Questions and answers on a nanobody against an Alba-like domain protein

What is the target? It is a DNA/RNA-binding protein Alba-like domain-containing protein from Ichthyophthirius multifiliis, a single-celled parasite of freshwater fish; the sequence may be one domain of it.

Target sequence: MSEQQQNQRQQHNSSTINVSRTTTSRTIQTRIKGALNHHEKVTVSGIGSAVENVVQSVAELQQKKLVVIAKTTTNLANQQSQRQSHQLLVELTRGEEFKLGGNQQQEQN

Where does the binder sit? The site combines a helix, with V51, E52, V55, Q56, A59, E60, Q62 and Q63, and neighbouring strands, with I69, K71, T72, T74, L88 and V90. Loop residues L76, A77, Q79 and H86 complete it. Much of this surface is greasy, with polar and charged residues around it.

What is the binder? It is a nanobody, a single antibody domain that usually binds through three loops, CDR1 to CDR3. Numbering is sequential along each chain.

Starting binder sequence: QVQLQESGGGLVQAGGSLRLSCAASGNSFIIFAMGWYRQAPGKEREFVAAIILGAPPEYADSVKGRFTISRDNAKNTVYLQMNSLKPEDTAVYYCASLFSNYWGQGTQVTVSS

Predicted starting complex, target first:
Amino acid sequence: MSEQQQNQRQQHNSSTINVSRTTTSRTIQTRIKGALNHHEKVTVSGIGSAVENVVQSVAELQQKKLVVIAKTTTNLANQQSQRQSHQLLVELTRGEEFKLGGNQQQEQN
Amino acid sequence: QVQLQESGGGLVQAGGSLRLSCAASGNSFIIFAMGWYRQAPGKEREFVAAIILGAPPEYADSVKGRFTISRDNAKNTVYLQMNSLKPEDTAVYYCASLFSNYWGQGTQVTVSS
């Protein structure tokens, strides 16, 4: 597989988890842990009311030392007026308590 | 029920300092995405500072180097340390959840020349 194909696949197939308002914290955490078994970096994305679930999920995983926050991106820095829709992206890597392979198998039902 | 309670406002001379506190209750994770905003009479509410998860704090250009936002997880509280205050900093200061519609009632900061 060529380096260009790997770069394009990584760009198109980057592990991004889009969170809706109804996606529970448990589901988000399960998806993050699953994606970190296959990727070194996982991005979690939320817009509007979904952002609360992103923050809660990431904070809980960070407390358990399962993830490390590599980068946080918001639309707050560019606001001179108040916007109605907020965006949050959080890039995560594996934390010191993360165990490759184990978490995904335990959550298979 | 999420509640945000500001404290620490008051009257101070230019060049002085104040520390604002924002105590959160009802949700132990809300402090992980908190900000401070301010509104002076006749002006639009403006962003001051934000603290999000483990990311470096963000600041409006007008307060960089003078204000510091911080969080105490054990006390479920966010702070705004305001140094080198100017009359232009006079406003009602609000803490708010950055991504939810929870706001405190506001605390007045008045900086006299």

How does it begin? In CDR1, F29 lies against the target's Q56, A59 and E60, F32 against A59, and A33 against V55. In CDR2, I52 meets L76, and L53 meets V58, A59, I69 and V90. In CDR3, L98 covers L76, F99 reaches V51, H86 and L88, and S100 hydrogen-bonds to E52.

How are designs judged? All structures and outcomes here are computed by a prediction model; no assay has measured them. Each design changes the reference, the best design so far, which stays in place unless an answer says it is replaced.

Would A55L/F99V disrupt binding to the target? In the reference, the binder's A55 in CDR2 only grazes the target's T72, while F99 in CDR3 covers V51, H86 and L88.

Yes, binding is predicted to be badly disrupted. The model gives no trustworthy placement for either new side chain. Valine is smaller than phenylalanine and may cover less of the greasy patch, but the two changes can't be separated here.

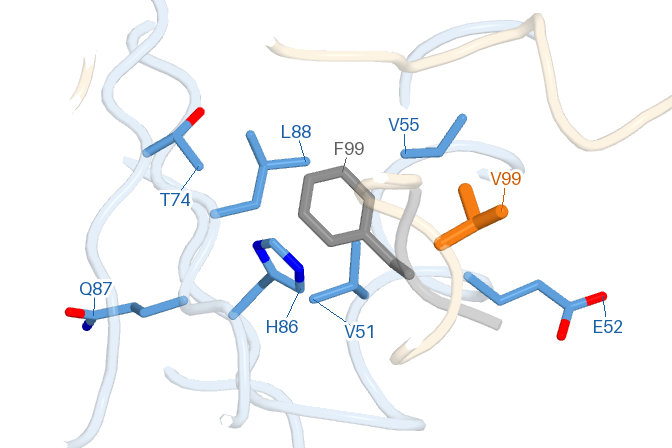
Close-up of F99V near the target's V51, H86 and L88, with the old side chain gray, the new one orange and the target's residues blue. Each close-up shows one of several predicted models, with close polar atoms joined by dashes; a bond that most other predictions lack is treated as absent in the text.

Would swapping the reference for the F29M/F32Y variant improve the design against the target? Both binder residues are in CDR1: F29 rests on the target's Q56, A59 and E60, and F32 on A59.

No, it's predicted to be a lateral change. M29 makes only light contact with A59, E60 and Q63, while Y32 still covers A59. Tyrosine keeps an aromatic ring at 32, which may help hold the level.

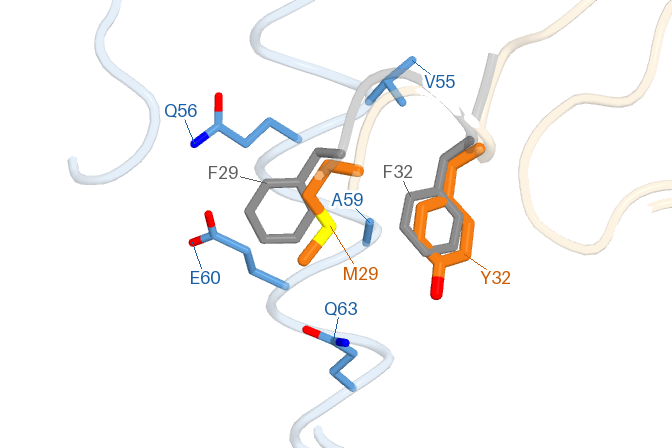
Close-up of F29M/F32Y beside the target's Q56, A59, E60 and Q63.

Assume F99Y were introduced. Is binding to the target predicted to drop? The binder's F99 covers the target's V51, H86 and L88.

No, it's predicted to stay level. Y99 keeps V51 and H86 but loses L88. Tyrosine is still large and aromatic, which probably explains why so little changes.

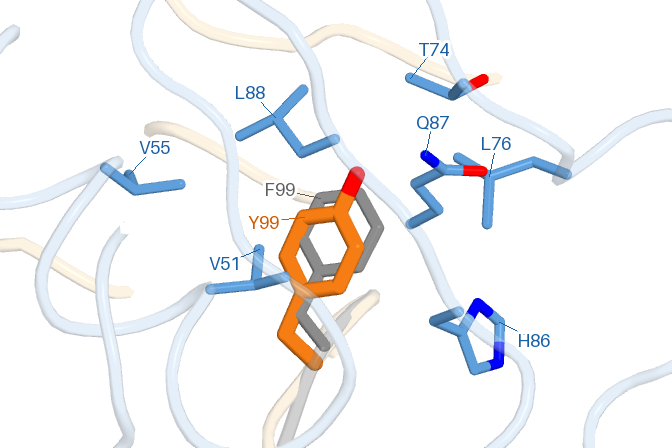
Close-up of F99Y with the target's V51, H86 and L88.

Would F32M disrupt binding to the target? This change stands alone, and the binder's F32 lies against the target's A59.

Yes, binding is predicted to weaken plainly. M32 only skims V55, and the whole binder shifts. I52 gains T72, but F99 loses H86 and S100 loses its hydrogen bond to E52. Methionine lacks the aromatic ring, which may be what kept this spot covered.

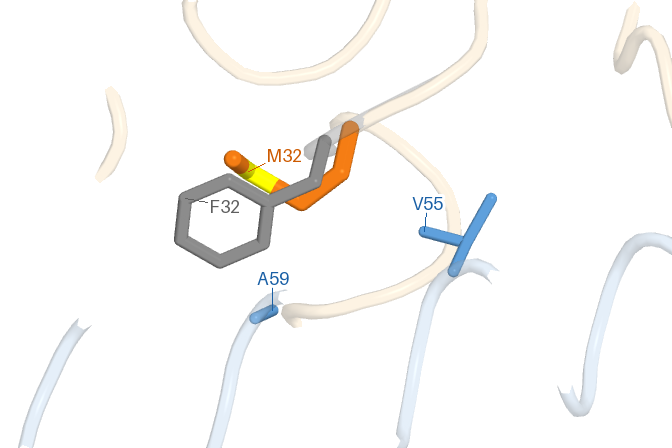
Close-up of F32M with the target's V55 and A59.

Would the F32P/G54F variant be a better design than the reference? The binder's F32 covers the target's A59, and G54 in CDR2 just grazes I69.

No, it's a predicted setback, of plain size. No reliable interface emerges for the variant. Proline is smaller and not aromatic, while phenylalanine adds bulk where glycine had none; either could be at fault.

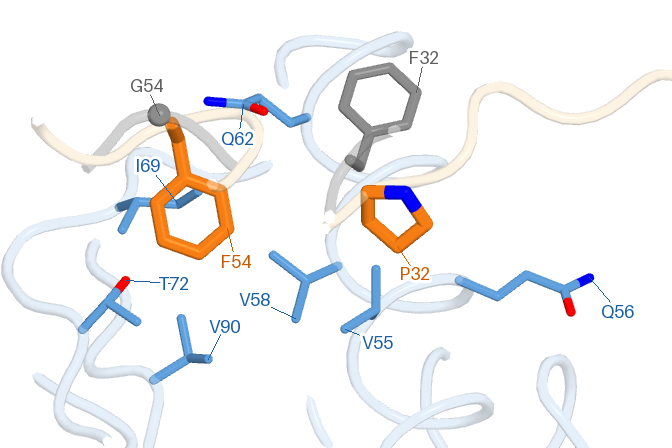
Close-up of F32P/G54F, laid onto the earlier design's pose, with the target's V55, I69 and T72.

Suppose F99N were introduced. Is binding to the target predicted to drop? Here the binder's F99, with its contacts to the target's V51, H86 and L88, gives way to a small polar residue.

No, binding is predicted to hold level. N99 itself makes only slight contact with G48, S49, E52 and H86. Other binder residues take up new contacts: F47 with L76, L98 with V51, and S100 with H86, to which it now hydrogen-bonds instead of E52. These gains may offset the lost ring.

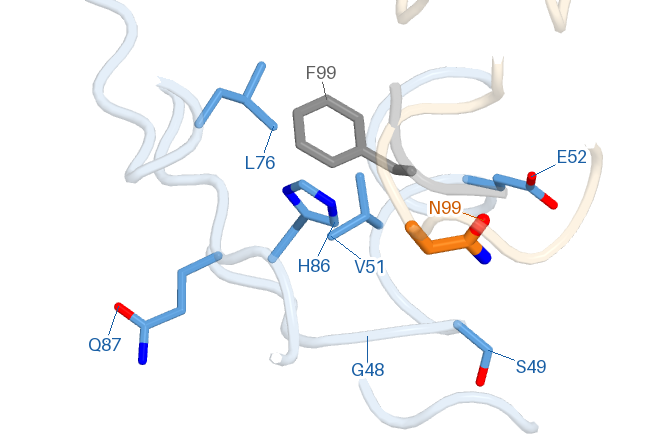
Close-up of F99N with the target's G48, S49, E52 and H86.

Would L53I/S100G disrupt binding to the target? The binder's L53 sits among the target's V58, A59, I69 and V90, and S100 hydrogen-bonds to E52.

Yes, a plain loss is predicted. The model can't place the new residues with confidence. Glycine has no side chain to replace serine's polar group, but L53I may matter too, and the pair doesn't tell them apart.

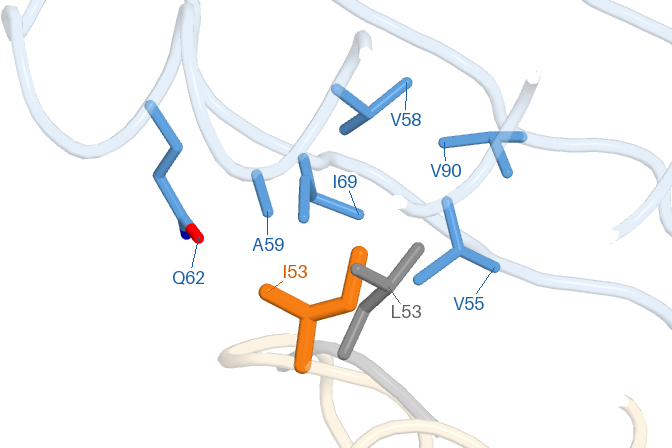
Close-up of L53I with the target's V58, A59, I69 and V90.

Would swapping the reference for the L98P variant improve the design against the target? The binder's L98 in CDR3 lies on the target's L76.

Yes, a large improvement is predicted, and L98P joins the reference. P98 still covers L76, and its backbone now hydrogen-bonds to H86. That extra bond may contribute. In this new reference, F99 meets V51, V55, L76 and H86, and A55 rests on T72.

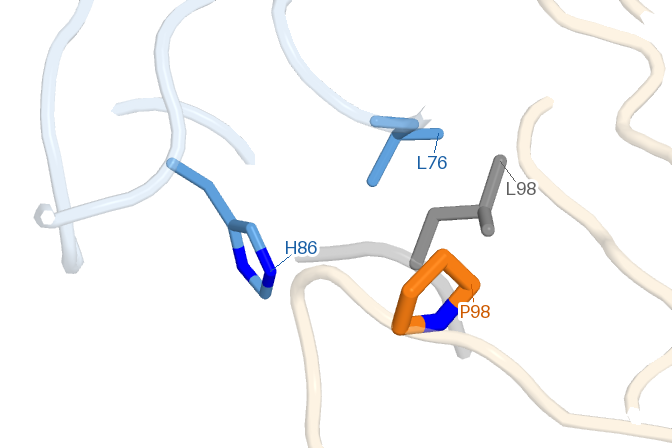
Close-up of L98P with the target's L76 and H86.

Assume E58S/F99S were introduced. Is binding to the target predicted to drop? The binder's E58 in CDR2 hydrogen-bonds to the target's T74, and F99 covers V51, V55, L76 and H86.

Yes, it's predicted to drop sharply. The variant has no dependable predicted interface. Serine is far smaller than phenylalanine and likely leaves greasy surface uncovered, though losing the glutamate could also count.

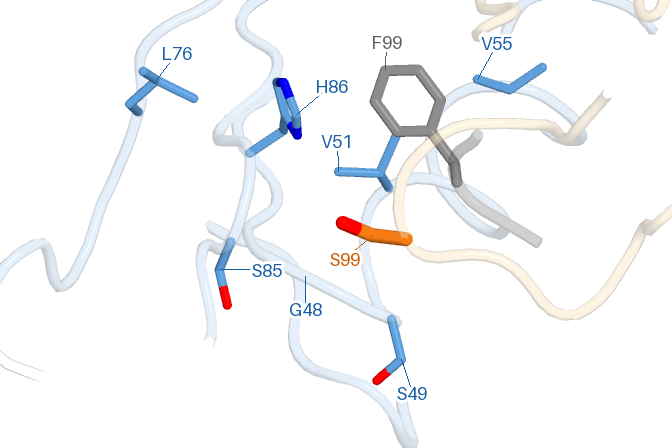
Close-up of F99S with the target's V51, V55, L76 and H86.

Would A55L on its own disrupt binding to the target? The binder's A55 now lies against the target's T72.

Yes, severely, by prediction. The model again fails to settle on an interface. With no second change to share the blame, the extra bulk of leucine is the likely problem.

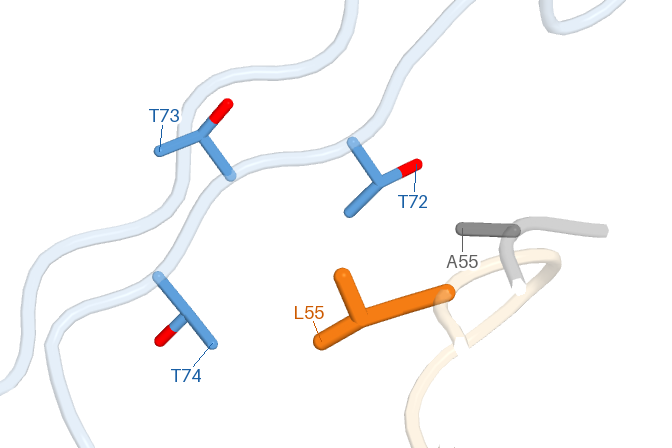
Close-up of A55L with the target's T72, T73 and T74.

Would the F99L variant outdo the reference against the target? The binder's F99 touches the target's V51, V55, L76 and H86.

No, it's a large predicted setback. L99 keeps only V51, and A55 loses T72. Leucine is greasy but smaller than phenylalanine and not aromatic, so it probably can't span the same patch.

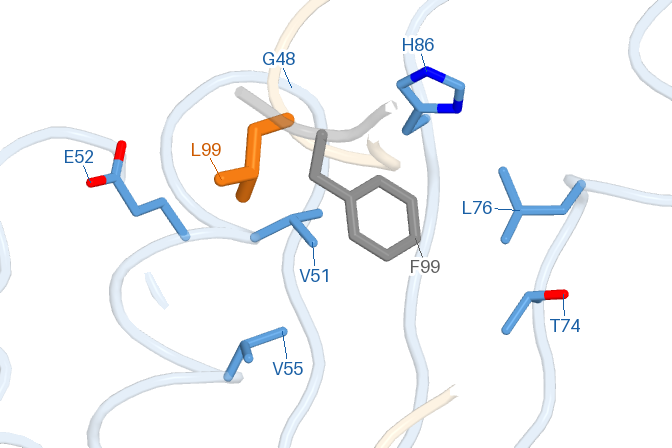
Close-up of F99L with the target's V51, V55, L76 and H86.

Assume I31L/N101Y were introduced. Is binding to the target predicted to drop? Neither the binder's I31 in CDR1 nor its N101 in CDR3 has a steady contact with the target.

Yes, a steep drop is predicted. L31 still touches nothing steadily, Y101 merely brushes R83, and F99 loses V55. These small differences don't account for so large a fall.

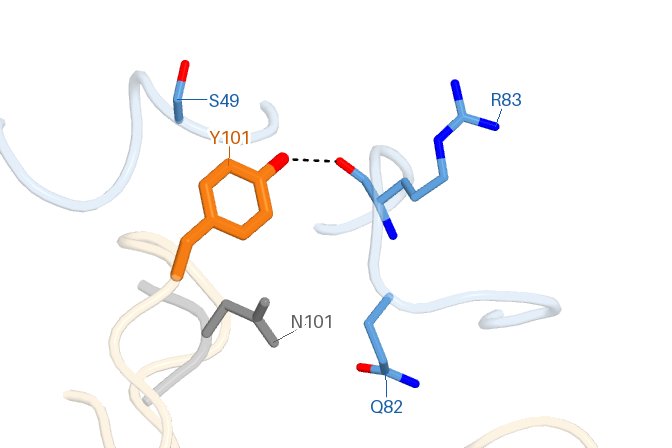
Close-up of N101Y with the target's S49, Q82 and R83.

Would F32I/L53Y disrupt binding to the target? The binder's F32 covers the target's A59, and L53 covers V58, A59 and I69.

Yes, heavily, according to the model, which finds no pose worth trusting. Isoleucine gives up the ring at 32, while tyrosine brings bulk and a polar group to a greasy spot at 53. Either might do the harm.

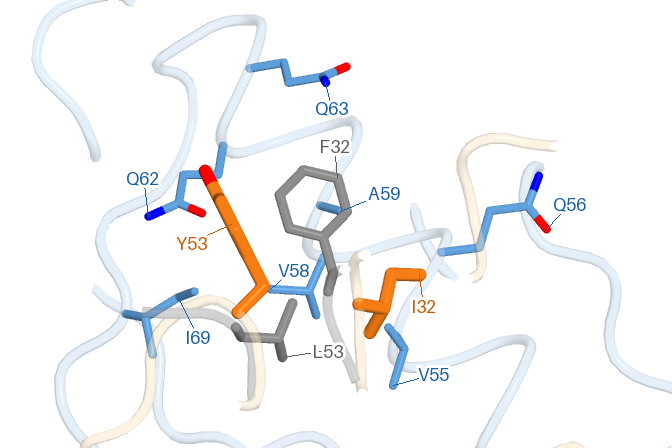
Close-up of F32I/L53Y, laid onto the earlier design's pose, with the target's V58, A59 and I69.

Would swapping the reference for the I52R/F99N variant improve the design against the target? The binder's I52 in CDR2 meets the target's T72, T74 and L76, and F99 meets V51, V55, L76 and H86.

No, a large setback is predicted, without a clear interface. Arginine puts a positive charge where a greasy side chain met L76, a likely poor exchange. F99N was level in the starting design, but that doesn't clear it here, since the reference has changed.

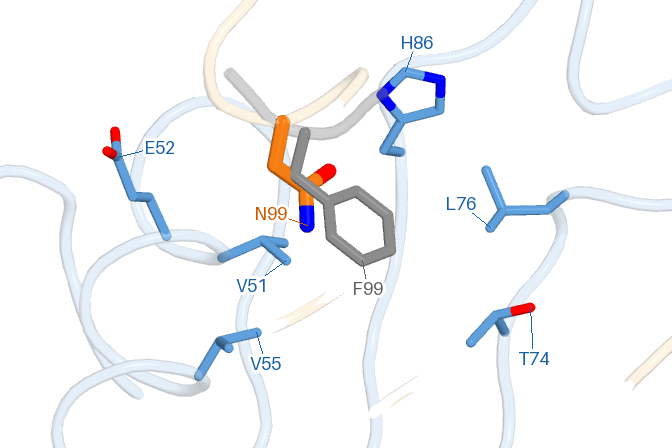
Close-up of F99N, laid onto the earlier design's pose, with the target's V51, V55, L76 and H86.

Assume P98L/N101S were introduced. Is binding to the target predicted to drop? The binder's P98 covers the target's L76 and holds H86 through a backbone hydrogen bond; N101 has no steady contact.

Yes, a plain drop is predicted. L98 still covers L76 but the bond to H86 is gone, and I52 and F99 both lose L76. The weaker hold on L76 may explain the result, though the pair leaves the share of each change open.

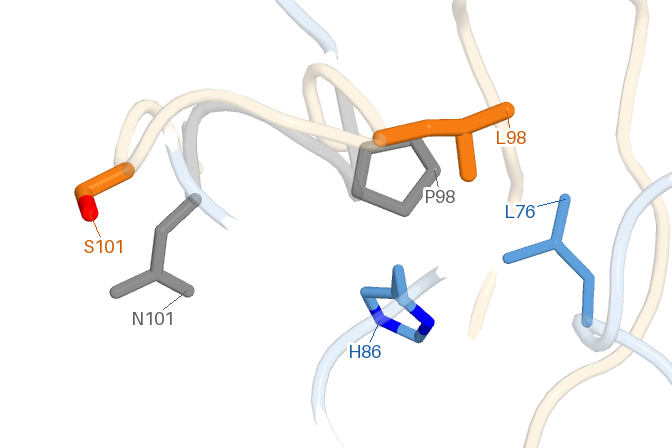
Close-up of P98L/N101S with the target's L76 and H86.

Would F29Y/I31L disrupt binding to the target? The binder's F29 rests on the target's Q56, A59 and E60, while I31 touches nothing steadily.

No, binding is predicted to improve, plainly, and both changes enter the reference. Y29 keeps Q56 and A59 but loses E60, and L31 still has no steady contact. The contacts don't explain the gain.

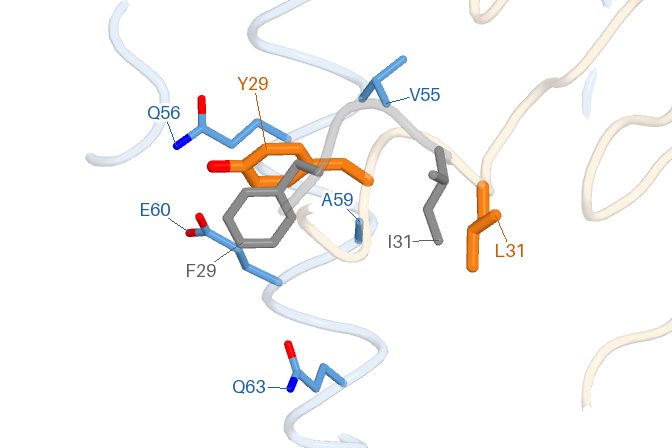
Close-up of F29Y/I31L with the target's Q56, A59 and E60.

Would the Y29N/E58Q variant be an improvement on the reference? The binder's Y29 covers the target's Q56 and A59, and E58 lightly touches T74, L76 and A77.

No, it's a large predicted setback, and no firm interface can be read. Asparagine is smaller than tyrosine and has no ring, so it may cover the helix poorly. Glutamine also removes a negative charge at 58, and the two effects remain tangled.

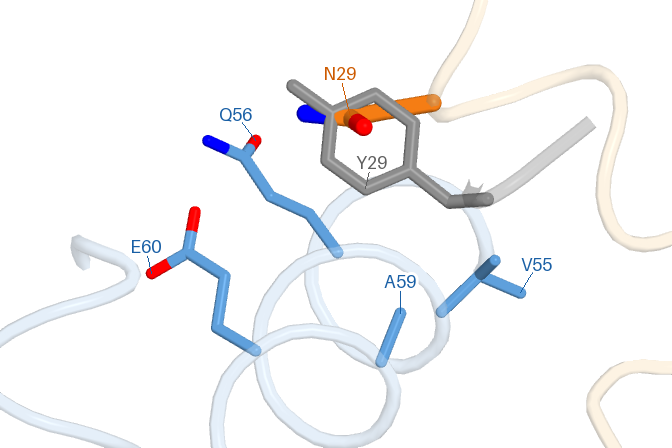
Close-up of Y29N with the target's Q56, A59 and E60.

Assume S28F/P98L were introduced. Is binding to the target predicted to drop? The binder's S28 in CDR1 barely reaches the target's Q63, and P98 covers L76.

No, it's predicted to rise plainly, and this design becomes the reference. F28 now covers A59, E60 and Q63, L98 keeps L76, and Y29 gains contact and a hydrogen bond with E52. F99 also gains E52 but loses V51, F32 loses I69, and A55 loses T72. The large ring at 28 probably adds useful cover, though P98L came with it.

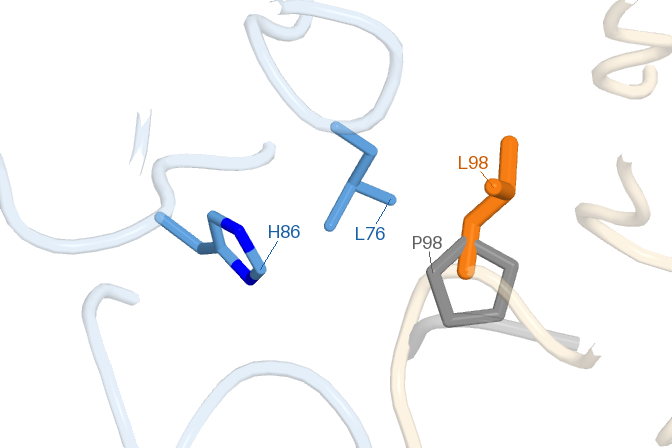
Close-up of P98L with the target's L76 and H86.

Which design is best overall? It is this last one, predicted to be far better than the start. It carries S28F, F29Y and I31L, with position 98 back to its original leucine.

Final binder sequence: QVQLQESGGGLVQAGGSLRLSCAASGNFYILFAMGWYRQAPGKEREFVAAIILGAPPEYADSVKGRFTISRDNAKNTVYLQMNSLKPEDTAVYYCASLFSNYWGQGTQVTVSS

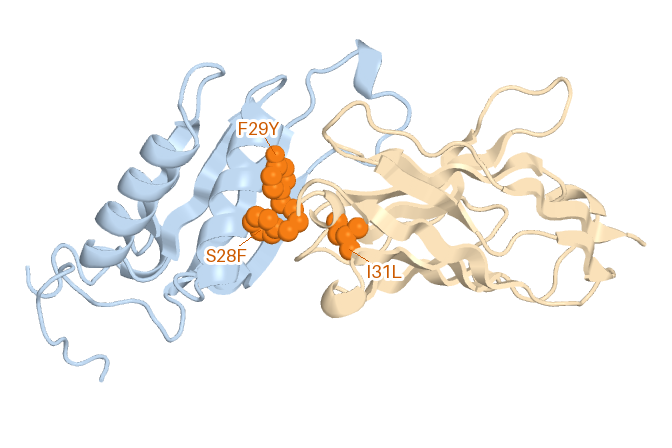
The whole final complex, with the target pale blue, the binder pale orange and the side chains that differ from the start as orange spheres.

What does this target want from a binder? The predictions favor aromatic cover over the helix from CDR1: F28 on the target's A59, E60 and Q63, Y29 on E52, V55, Q56 and A59, and F32 on V55 and L88. At 32, methionine alone is predicted to weaken binding, while tyrosine, tested with F29M, holds level.

In CDR2, greasy I52 and L53 meet the strands, I52 at T72 and T74 and L53 at I69. Their replacements all fared worse, but always alongside another change, so the case for them is suggestive. Position 55 is clearer: keep it small, since leucine alone brings a large predicted loss. E58 is best left alone for now, as both its replacements came in failing pairs.

In CDR3, a large aromatic at 99 is the safest choice. Tyrosine held level in the starting design, and so did asparagine, but leucine alone was predicted to do great harm once P98 was in place. Position 98 depends on its surroundings: proline helped greatly at first, yet leucine sits in the best design. Either one covers L76.

What should be avoided? The predictions warn against bulk at 55 and loss of the ring at 32, and give weaker warnings against charge at 52 and a small polar residue at 29. They also advise testing changes singly, because many of these pairs can't say which half mattered.